# Mutating a nanobody against a Pseudomonas monooxygenase

The target is an antibiotic biosynthesis monooxygenase from Pseudomonas.

Target sequence: MTIEQHLSCRARPGHEVATGTLLRRLAQVTRRAPGCLGCHLQAPSEATGAWRLTGLWISPEALWAASERPSPWLDELLREHCMTLRASTATLSRDARPAA

Starting nanobody, numbered sequentially along the chain: QVQLQESGGGLVQAGGSLRLSCAASGNTSSINKMGWYRQAPGKEREFVAGIIDGFPVYADSVKGRFTISRDNAKNTVYLQMNSLKPEDTAVYYCAAGEAFLPAGYWGQGTQVTVSS

Modelled complex:
């Protein structure tokens, strides 16, 4: 069961560069994790105001195992630089309604 | 800070059932995973079951016998344990964590004892 993981992070004022640096590192590490099928990072736009990280996983088990790995720099991100954080997960639809 | 309170442990005969509960309180807005670990005397703590944003994960030793679920309104996770075996005897700990981090919050544990 393929899982799409979403993370949205709004940086504290003045922390935009540090947040971006740590999120790019998170994306790189995530791409290498066992069971990760891909990981994409989108920078903030005027519409969103937040960084968005999307990860694809072969299974919920792979996602859980990855979340158990120690990541001190991720602790720094969440505690020091992130003003708001939202996380959600969804199964990927194979072919629900792709045609117009 | 997040505080976790387990309940539902006890003594049960082999083949029986128990339901554990873990209620989270405090600043829970960033908690996106909750789960259960267990530790038997003389053994290492081991993963039992967890749930990330509604997606359950199970250790192989409990698949088909245990079911994890979460009540988002109450920030409470439940572990339904069926077909219990003496080897399921352990202290069961609730754990909770934030996105992409190992579990940072732990309960005090609840004893589950399965007699043969």
């Amino acid at each position: 069961m393929t899982i799409e993981q979403h993370l949205s992070c709004r940086a504290r004022p003045g922390h935009e560069v540090a947040t971006g640096t740590l999120l790019r590192r998170l994306a790189q590490v995530t791409r290498r994790a066992p069971g990760c099928l891909g990981c994409h990072l989108q920078a903030p736009s005027e519409a969103t105001g937040a960084w968005r990280l999307t990860g694809l996983w072969i299974s919920p088990e792979a996602l859980w195992a990855a979340s158990e790995r120690p990541s001190p720099w991720l602790d720094e991100l969440l505690r020091e630089h992130c003003m708001t954080l939202r996380a959600s997960t969804a199964t990927l639809s194979r072919d629900a309604r792709p045609a117009a | 800070q997040v505080q976790l309170q387990e309940s539902g442990g006890g003594l049960v005969q082999a083949g029986g059932s128990l339901r554990l509960s873990c209620a989270a309180s405090g600043n829970t807005s960033s908690i996106n995973k909750m789960g259960w670990y267990r530790q038997a005397p003389g053994k290492e703590r081991e993963f039992v079951a967890g749930i990330i944003d509604g997606f359950p994960v199970y250790a192989d030793s409990v698949k088909g016998r245990f079911t994890i679920s979460r009540d988002n309104a109450k920030n409470t996770v439940y572990l339904q344990m069926n077909s219990l075996k003496p080897e399921d005897t352990a202290v069961y700990y609730c754990a909770a964590g934030e996105a992409f981090l190992p579990a940072g919050y732990w309960g005090q544990g609840t004893q589950v004892t399965v007699s043969s």

All structures and binding effects here are computed rather than measured.

## CDR2 and CDR3

The binder's Gly50 grazes the target's Trp64, while its Phe100 rests on target Gln5, Leu7, Leu26 and Leu53. Are Gly50→Arg and Phe100→Ile together predicted to strengthen or weaken binding relative to the baseline, the best design so far?

They are predicted to weaken it greatly, and the variant finds no reliable pose. Arginine may not fit where glycine sits, but this step cannot separate the two mutations.

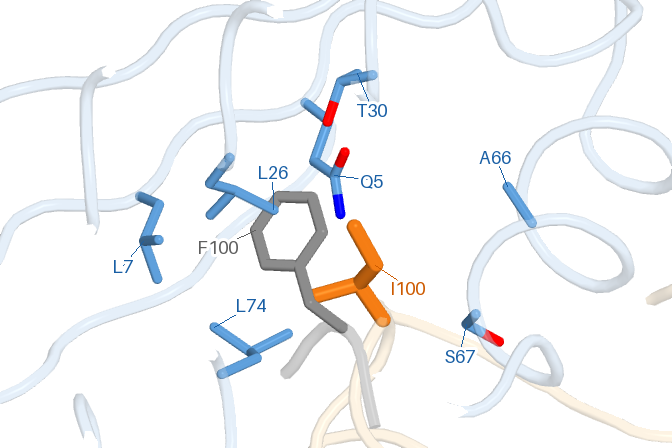
Phe100→Ile, overlaid on the earlier pose near target Gln5, Leu7 and Leu26, with the old side chain gray, the new one orange and target residues blue. Each close-up shows one of several predicted models, with close polar atoms joined by dashes; the discussion ignores those that don't recur across predictions.

The binder's Val57 lies against the target's Pro60, Glu61 and Trp64. Does Val57→Glu undermine what the baseline does well?

Yes, predicted binding falls sharply, and the binder's placement becomes uncertain. A charge probably suits this largely nonpolar spot poorly, especially a negative one beside target Glu61.

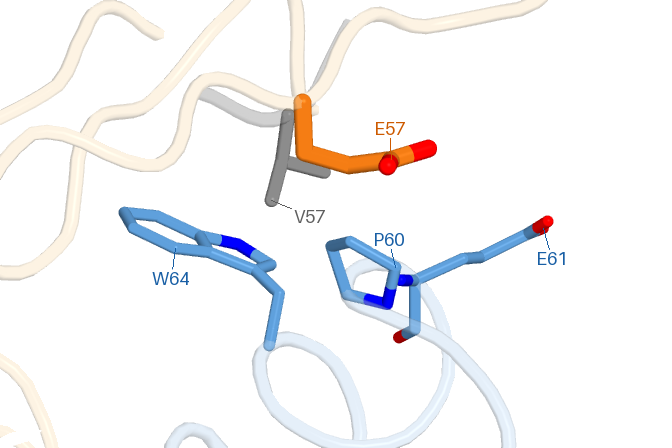
Val57→Glu with target Pro60, Glu61 and Trp64.

The binder's Phe55 covers target Met1, Ile3, Pro60, Thr89, Ala90 and Thr91. Compared with the baseline, does Phe55→His improve binding?

No, predicted binding is on a par, so the baseline stays. Histidine keeps target Ile3 and Pro60 and hydrogen-bonds to Thr91, which may offset the lost packing.

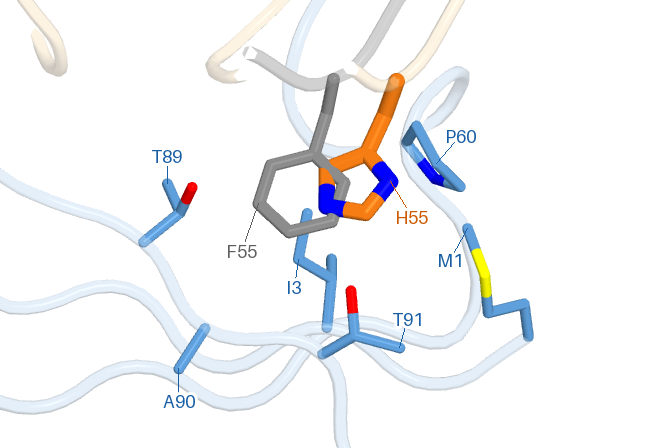
Phe55→His with target Ile3, Pro60 and Thr91.

The next step pairs Gly50→Ile, at the edge of target Trp64, with Phe55→Leu, on the patch around target Ile3 and Pro60. Is binding predicted to strengthen or weaken?

It is predicted to weaken severely, with no dependable pose. Both variants that enlarge the binder's Gly50 fare badly, suggesting little room there, though each carries a second mutation.

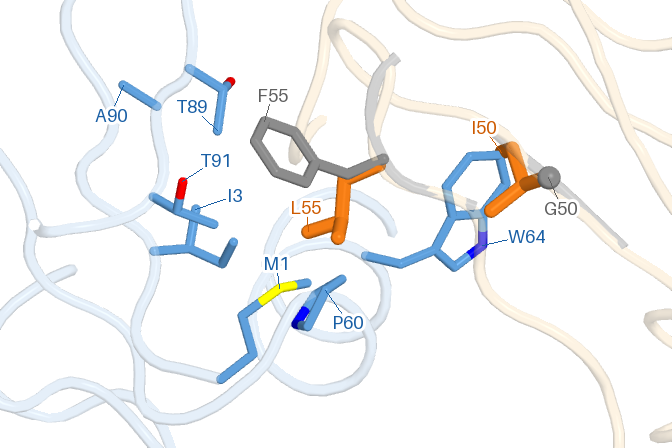
Phe55→Leu and Gly50→Ile, overlaid on the earlier pose near target Ile3, Pro60 and Trp64.

The binder's Phe55 lies on that same patch, and its Pro102 meets target Glu68 and Arg69. Do Phe55→Gln and Pro102→Val undermine the baseline?

Yes, predicted binding declines. Glutamine touches target Ile3, Pro60 and Thr91, while valine shifts to target Pro70. Thinner packing or a looser CDR3 could be responsible, and neither mutation can be singled out.

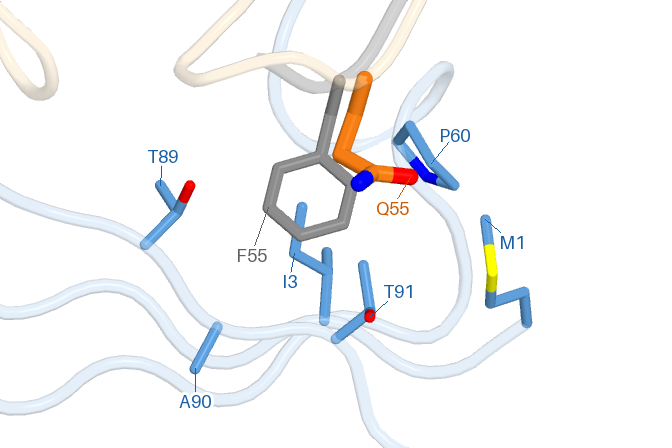
Phe55→Gln with target Ile3, Pro60 and Thr91.

Does Phe55→Leu alone, replacing the ring that spans target Ile3, Pro60 and Thr89 to Thr91, improve on the baseline?

No, predicted binding is level. Leucine retains target Ile3 and Pro60. The binder's Lys33 and Lys63 gain salt bridges to target Glu68 and Glu61 respectively, while its Phe100 loses some packing. Since leucine is tolerated, Gly50→Ile is the likely cause of the earlier pair's drop.

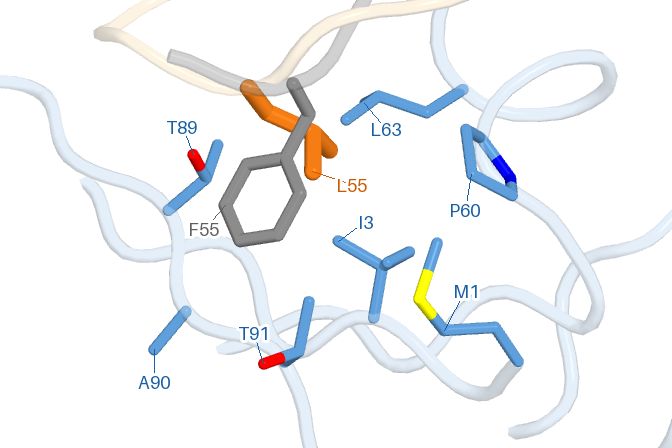
Phe55→Leu with target Ile3, Pro60 and Thr89.

Val57→Lys places a positive charge where the binder's valine touches target Pro60, Glu61 and Trp64. Is it predicted to strengthen or weaken binding?

It is predicted to weaken it, and no convincing pose emerges. With both charges unfavorable, size and nonpolar fit probably matter more than pairing with target Glu61.

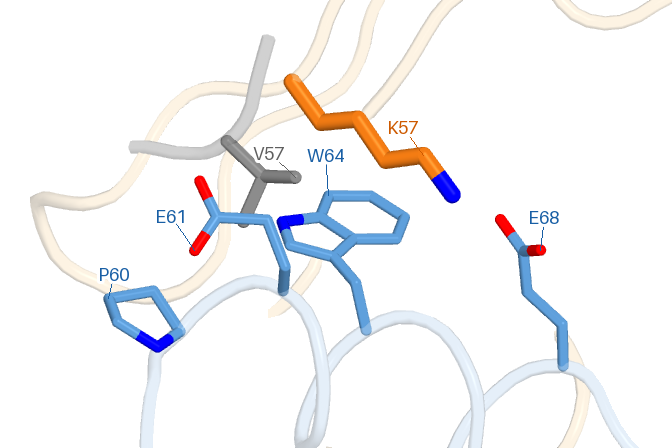
Val57→Lys with target Pro60, Glu61 and Trp64.

The binder's Ile52 sits on the helix residues Leu63 and Trp64 of the target. Does Ile52→Tyr undermine the baseline?

No, it keeps pace in the prediction, without displacing the baseline. Tyrosine holds both contacts and reaches target Thr89, and the binder's Lys33 pairs with target Glu68. There seems to be room for a ring, but no reward.

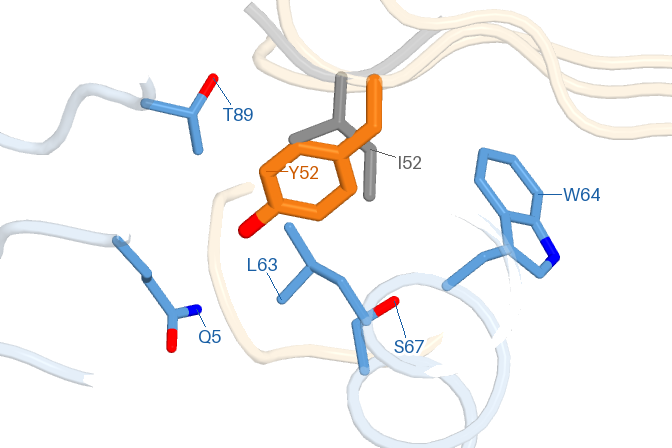
Ile52→Tyr with target Leu63, Trp64 and Thr89.

## CDR3 along the target's helices

The binder's Pro102 leans on target Glu68 and Arg69. Does Pro102→Ile improve on the baseline?

No, computed binding is comparable. Isoleucine keeps those neighbors and adds packing and a backbone-to-backbone hydrogen bond with target Ser67. That bond may compensate for giving up proline's rigidity.

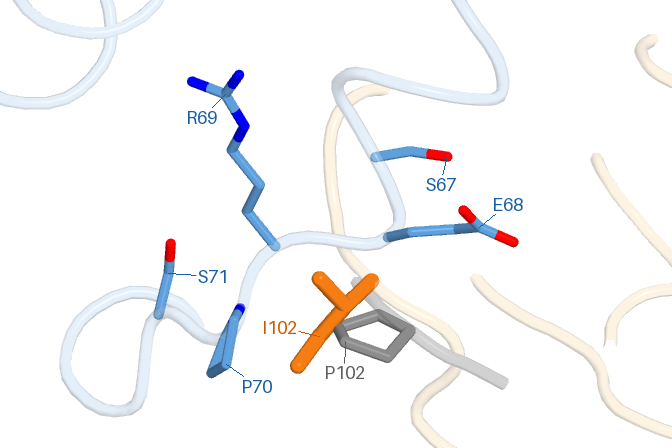
Pro102→Ile with target Ser67, Glu68 and Arg69.

The binder's Leu101 contacts Leu74 and Leu78 in a target helix. Is Leu101→Arg predicted to strengthen or weaken binding?

It is predicted to strengthen it, and this variant becomes the baseline. Arginine still lies against target Leu78 and forms a salt bridge with Asp75. Elsewhere, the binder's Lys33 pairs with target Glu68, its Phe100 shifts toward target Leu85 and Ala87, and its Asp53 loses a hydrogen bond to the target's backbone. A long side chain with a polar tip plausibly suits a surface where leucines border an acid.

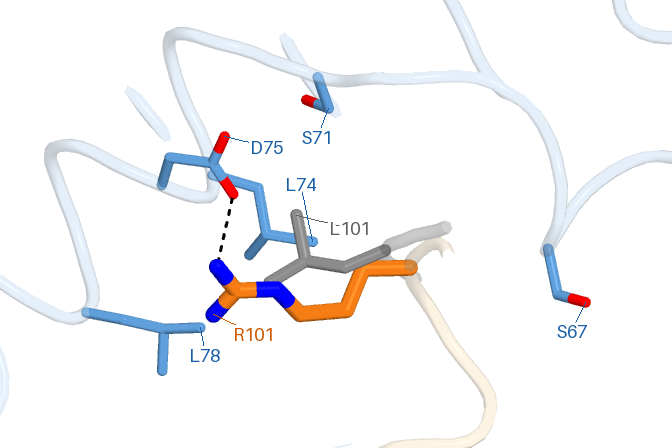
Leu101→Arg with target Leu74, Asp75 and Leu78.

## The loops across the target's strands and helices

In CDR1, the binder's Asn32 only brushes target Ala87, while its Phe55 covers target Met1, Ile3, Pro60, Thr89 and Thr91. Do Asn32→Phe and Phe55→His undermine the baseline?

No, they are predicted to build on it, and both carry forward. Phe32 lies on the target's strand at Ala87 and Ser88. His55 keeps target Ile3 and Pro60 and hydrogen-bonds to Thr89, whose backbone regains its bond to the binder's Asp53. Histidine alone was neutral on the earlier baseline, which points toward the new ring at 32, although the two may cooperate.

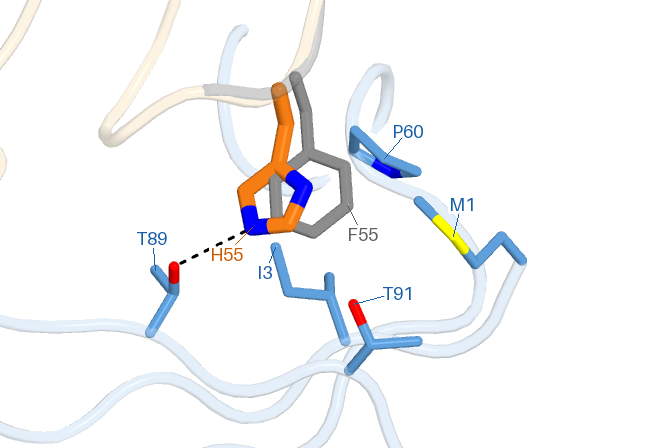
Phe55→His with target Ile3, Pro60 and Thr89.

The binder's Phe100 now touches target Gln5, Leu7, Leu63, Ala87 and Thr89. Does Phe100→Leu improve on this baseline?

No, predicted binding is much the same, and phenylalanine stays. Leucine meets only target Leu63 and Ser67, while the binder's Phe32 extends to target Thr89. The large ring at 100 appears dispensable.

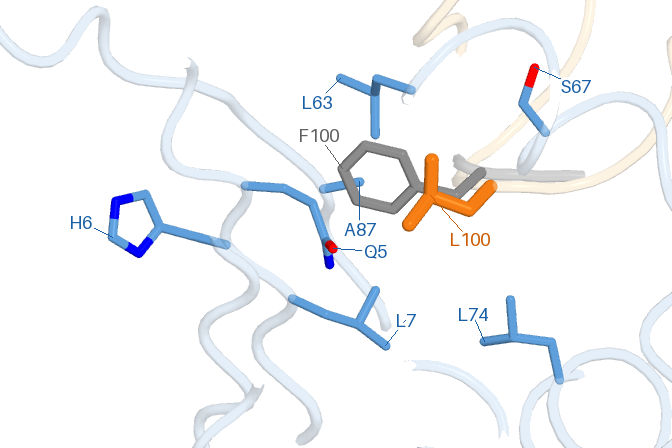
Phe100→Leu with target Leu7, Leu63 and Ser67.

Val57→Ile adds one carbon to the binder's side chain facing target Pro60, Glu61 and Trp64. Is it predicted to strengthen or weaken binding?

It is predicted to weaken it. Isoleucine touches the same residues, and the binder even gains contacts elsewhere, so the contacts do not explain the loss. Together with glutamate and lysine, the result suggests a snug site sized for valine.

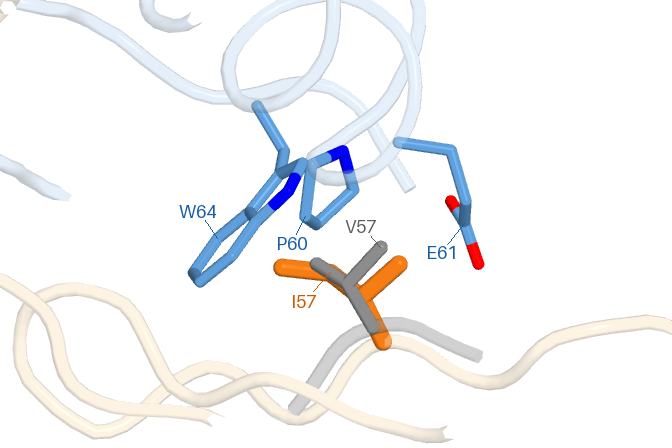
Val57→Ile with target Pro60, Glu61 and Trp64.

The binder's Ile51 scarcely meets target Trp64, while its Arg101 lies on target Leu74 and Leu78 and pairs with Asp75. Do Ile51→Leu and Arg101→Gln undermine the baseline?

No, the variant is predicted to keep pace, and the baseline stands. Leu51 remains peripheral, and Gln101 touches only target Leu74. Unless Leu51 masks a loss, the salt bridge is not essential, and a neutral polar side chain may serve.

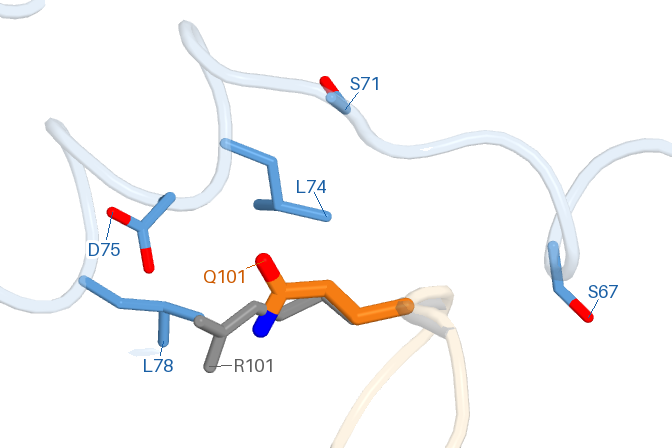
Arg101→Gln with target Leu74, Asp75 and Leu78.

The binder's Phe32 rests on target Ala87 and Ser88. Does adding a hydroxyl through Phe32→Tyr improve binding?

No, predicted binding declines steeply. Tyrosine keeps both contacts, but the binder's Phe100 loses target Leu63 and its Arg101 loses target Leu74. The hydroxyl may be poorly accommodated and disturb CDR3, though these small changes hardly explain so large a drop.

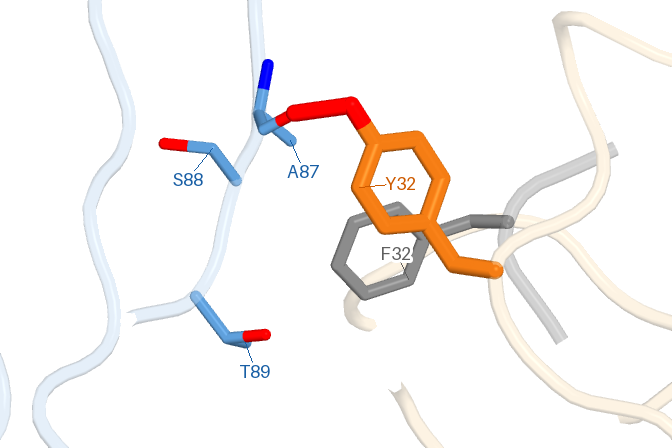
Phe32→Tyr with target Ala87, Ser88 and Thr89.

The binder's Lys33 lies on target Trp64, hydrogen-bonds to Ser67 and forms a salt bridge with Glu68. Its Arg101 engages target Leu74, Asp75 and Leu78. Are Lys33→Ser and Arg101→Lys predicted to strengthen or weaken binding?

They are predicted to weaken it greatly. Serine keeps only target Trp64, Lys101 touches target Asp75 without a salt bridge, and neighboring CDR3 residues lose packing. Because glutamine seems tolerated at 101, losing Lys33's polar bonds is the likelier cause, although this step does not isolate it.

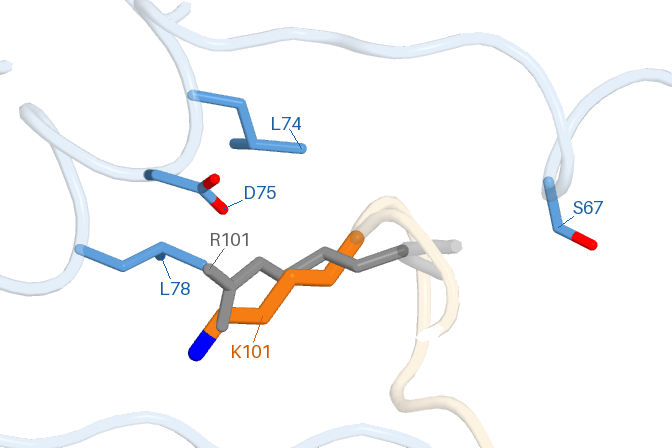
Arg101→Lys with target Leu74, Asp75 and Leu78.

The binder's Asp53 hydrogen-bonds to both the side chain and backbone of target Thr89. Does Asp53→Gly undermine the baseline?

Yes, predicted binding suffers. Glycine retains a bond to target Thr89 through its own backbone, but the binder's His55 loses its bond there, and its Phe100 loses target Leu63 and Ala87. Aspartate probably steadies CDR2 against this strand.

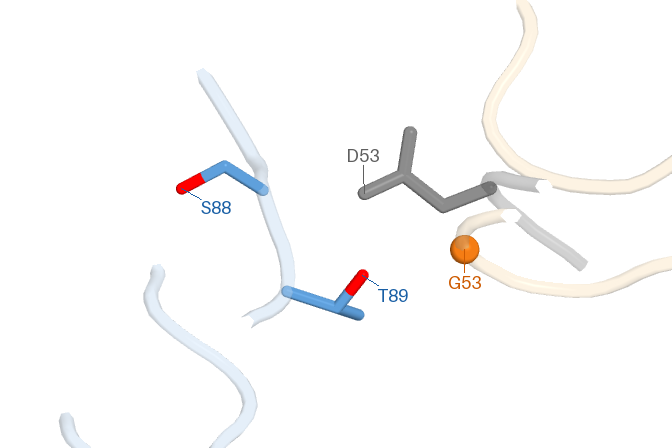
Asp53→Gly with target Ser88 and Thr89.

## CDR3 from its tip to its base

Phe100→Glu puts an acid where the binder's ring meets target Gln5, Leu7, Leu63, Ala87 and Thr89. Does it improve on the baseline?

No, predicted binding is on a par, and the mutation is left behind. Glutamate touches and hydrogen-bonds to target Gln5, while the binder's His55 loses its bond to target Thr89. With both leucine and glutamate tolerated at 100, suspicion for the first step falls mainly on Gly50→Arg.

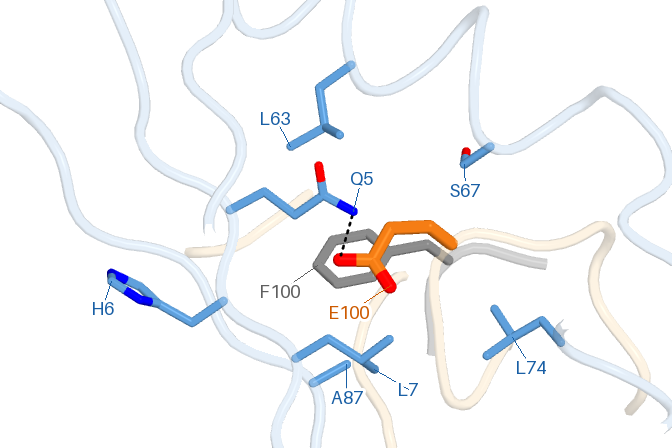
Phe100→Glu with target Gln5, Leu7 and Leu63.

The binder's Gly104 has no lasting contact with the target. Is Gly104→Asp predicted to strengthen or weaken binding?

It is predicted to strengthen it, and the mutation is kept. Aspartate makes no steady contact either, and the only gain is the binder's Lys33 settling against target Ser67. The contacts leave the improvement largely unexplained, though replacing glycine may stiffen CDR3.

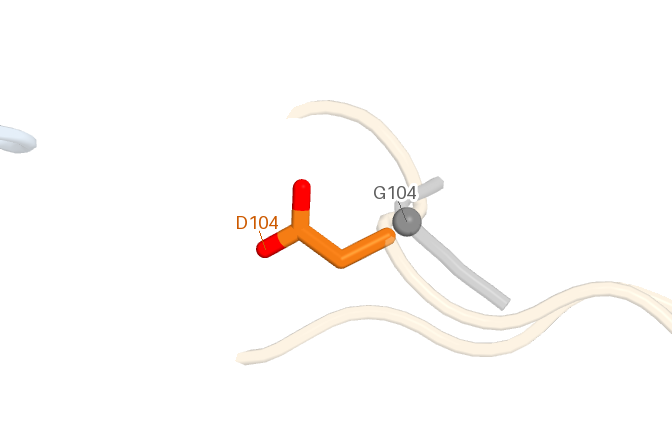
Gly104→Asp, with no target residue near enough to be drawn.

## The whole interface

The best design carries Asn32→Phe, Phe55→His, Leu101→Arg and Gly104→Asp. It is predicted to bind far better than the starting nanobody, and its interface is modelled with confidence.

Final sequence: QVQLQESGGGLVQAGGSLRLSCAASGNTSSIFKMGWYRQAPGKEREFVAGIIDGHPVYADSVKGRFTISRDNAKNTVYLQMNSLKPEDTAVYYCAAGEAFRPADYWGQGTQVTVSS

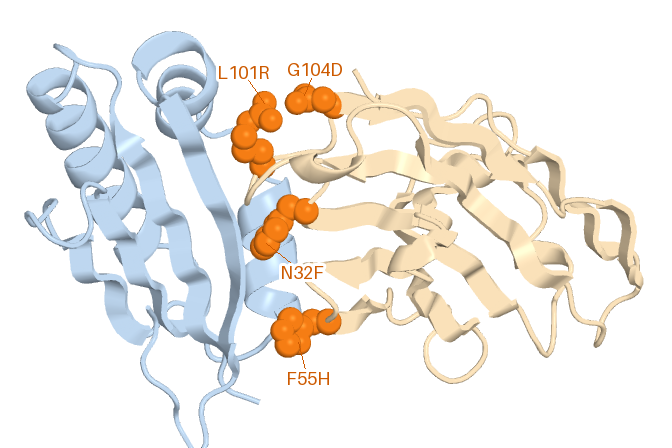
The final complex, with the target pale blue, the binder pale orange and the mutated side chains as orange spheres.

What does this target want from a binder?

The predictions favor a close fit around the target's Trp64, supplied by the binder's Val57, Ile52 and framework Phe47. Beside them, the binder's Lys33 bonds to target Ser67 and Glu68, and its framework Tyr37, never varied here, also bonds to Glu68. On the target's strand from Ala87 to Thr89, they favor a nonpolar ring at binder position 32 and a hydrogen-bonding aspartate at 53. In CDR3 they favor arginine over leucine at 101, near target Asp75, with glutamine apparently workable, and aspartate over glycine at 104.

Other binder positions look more forgiving: 52 accepts tyrosine, 55 takes phenylalanine, histidine or leucine, 100 takes leucine or glutamate, and 102 takes isoleucine. The predictions argue against larger or charged side chains at 57, tyrosine at 32 and glycine at 53. On the less direct evidence of paired mutations, they also discourage adding bulk at 50 or shortening Lys33.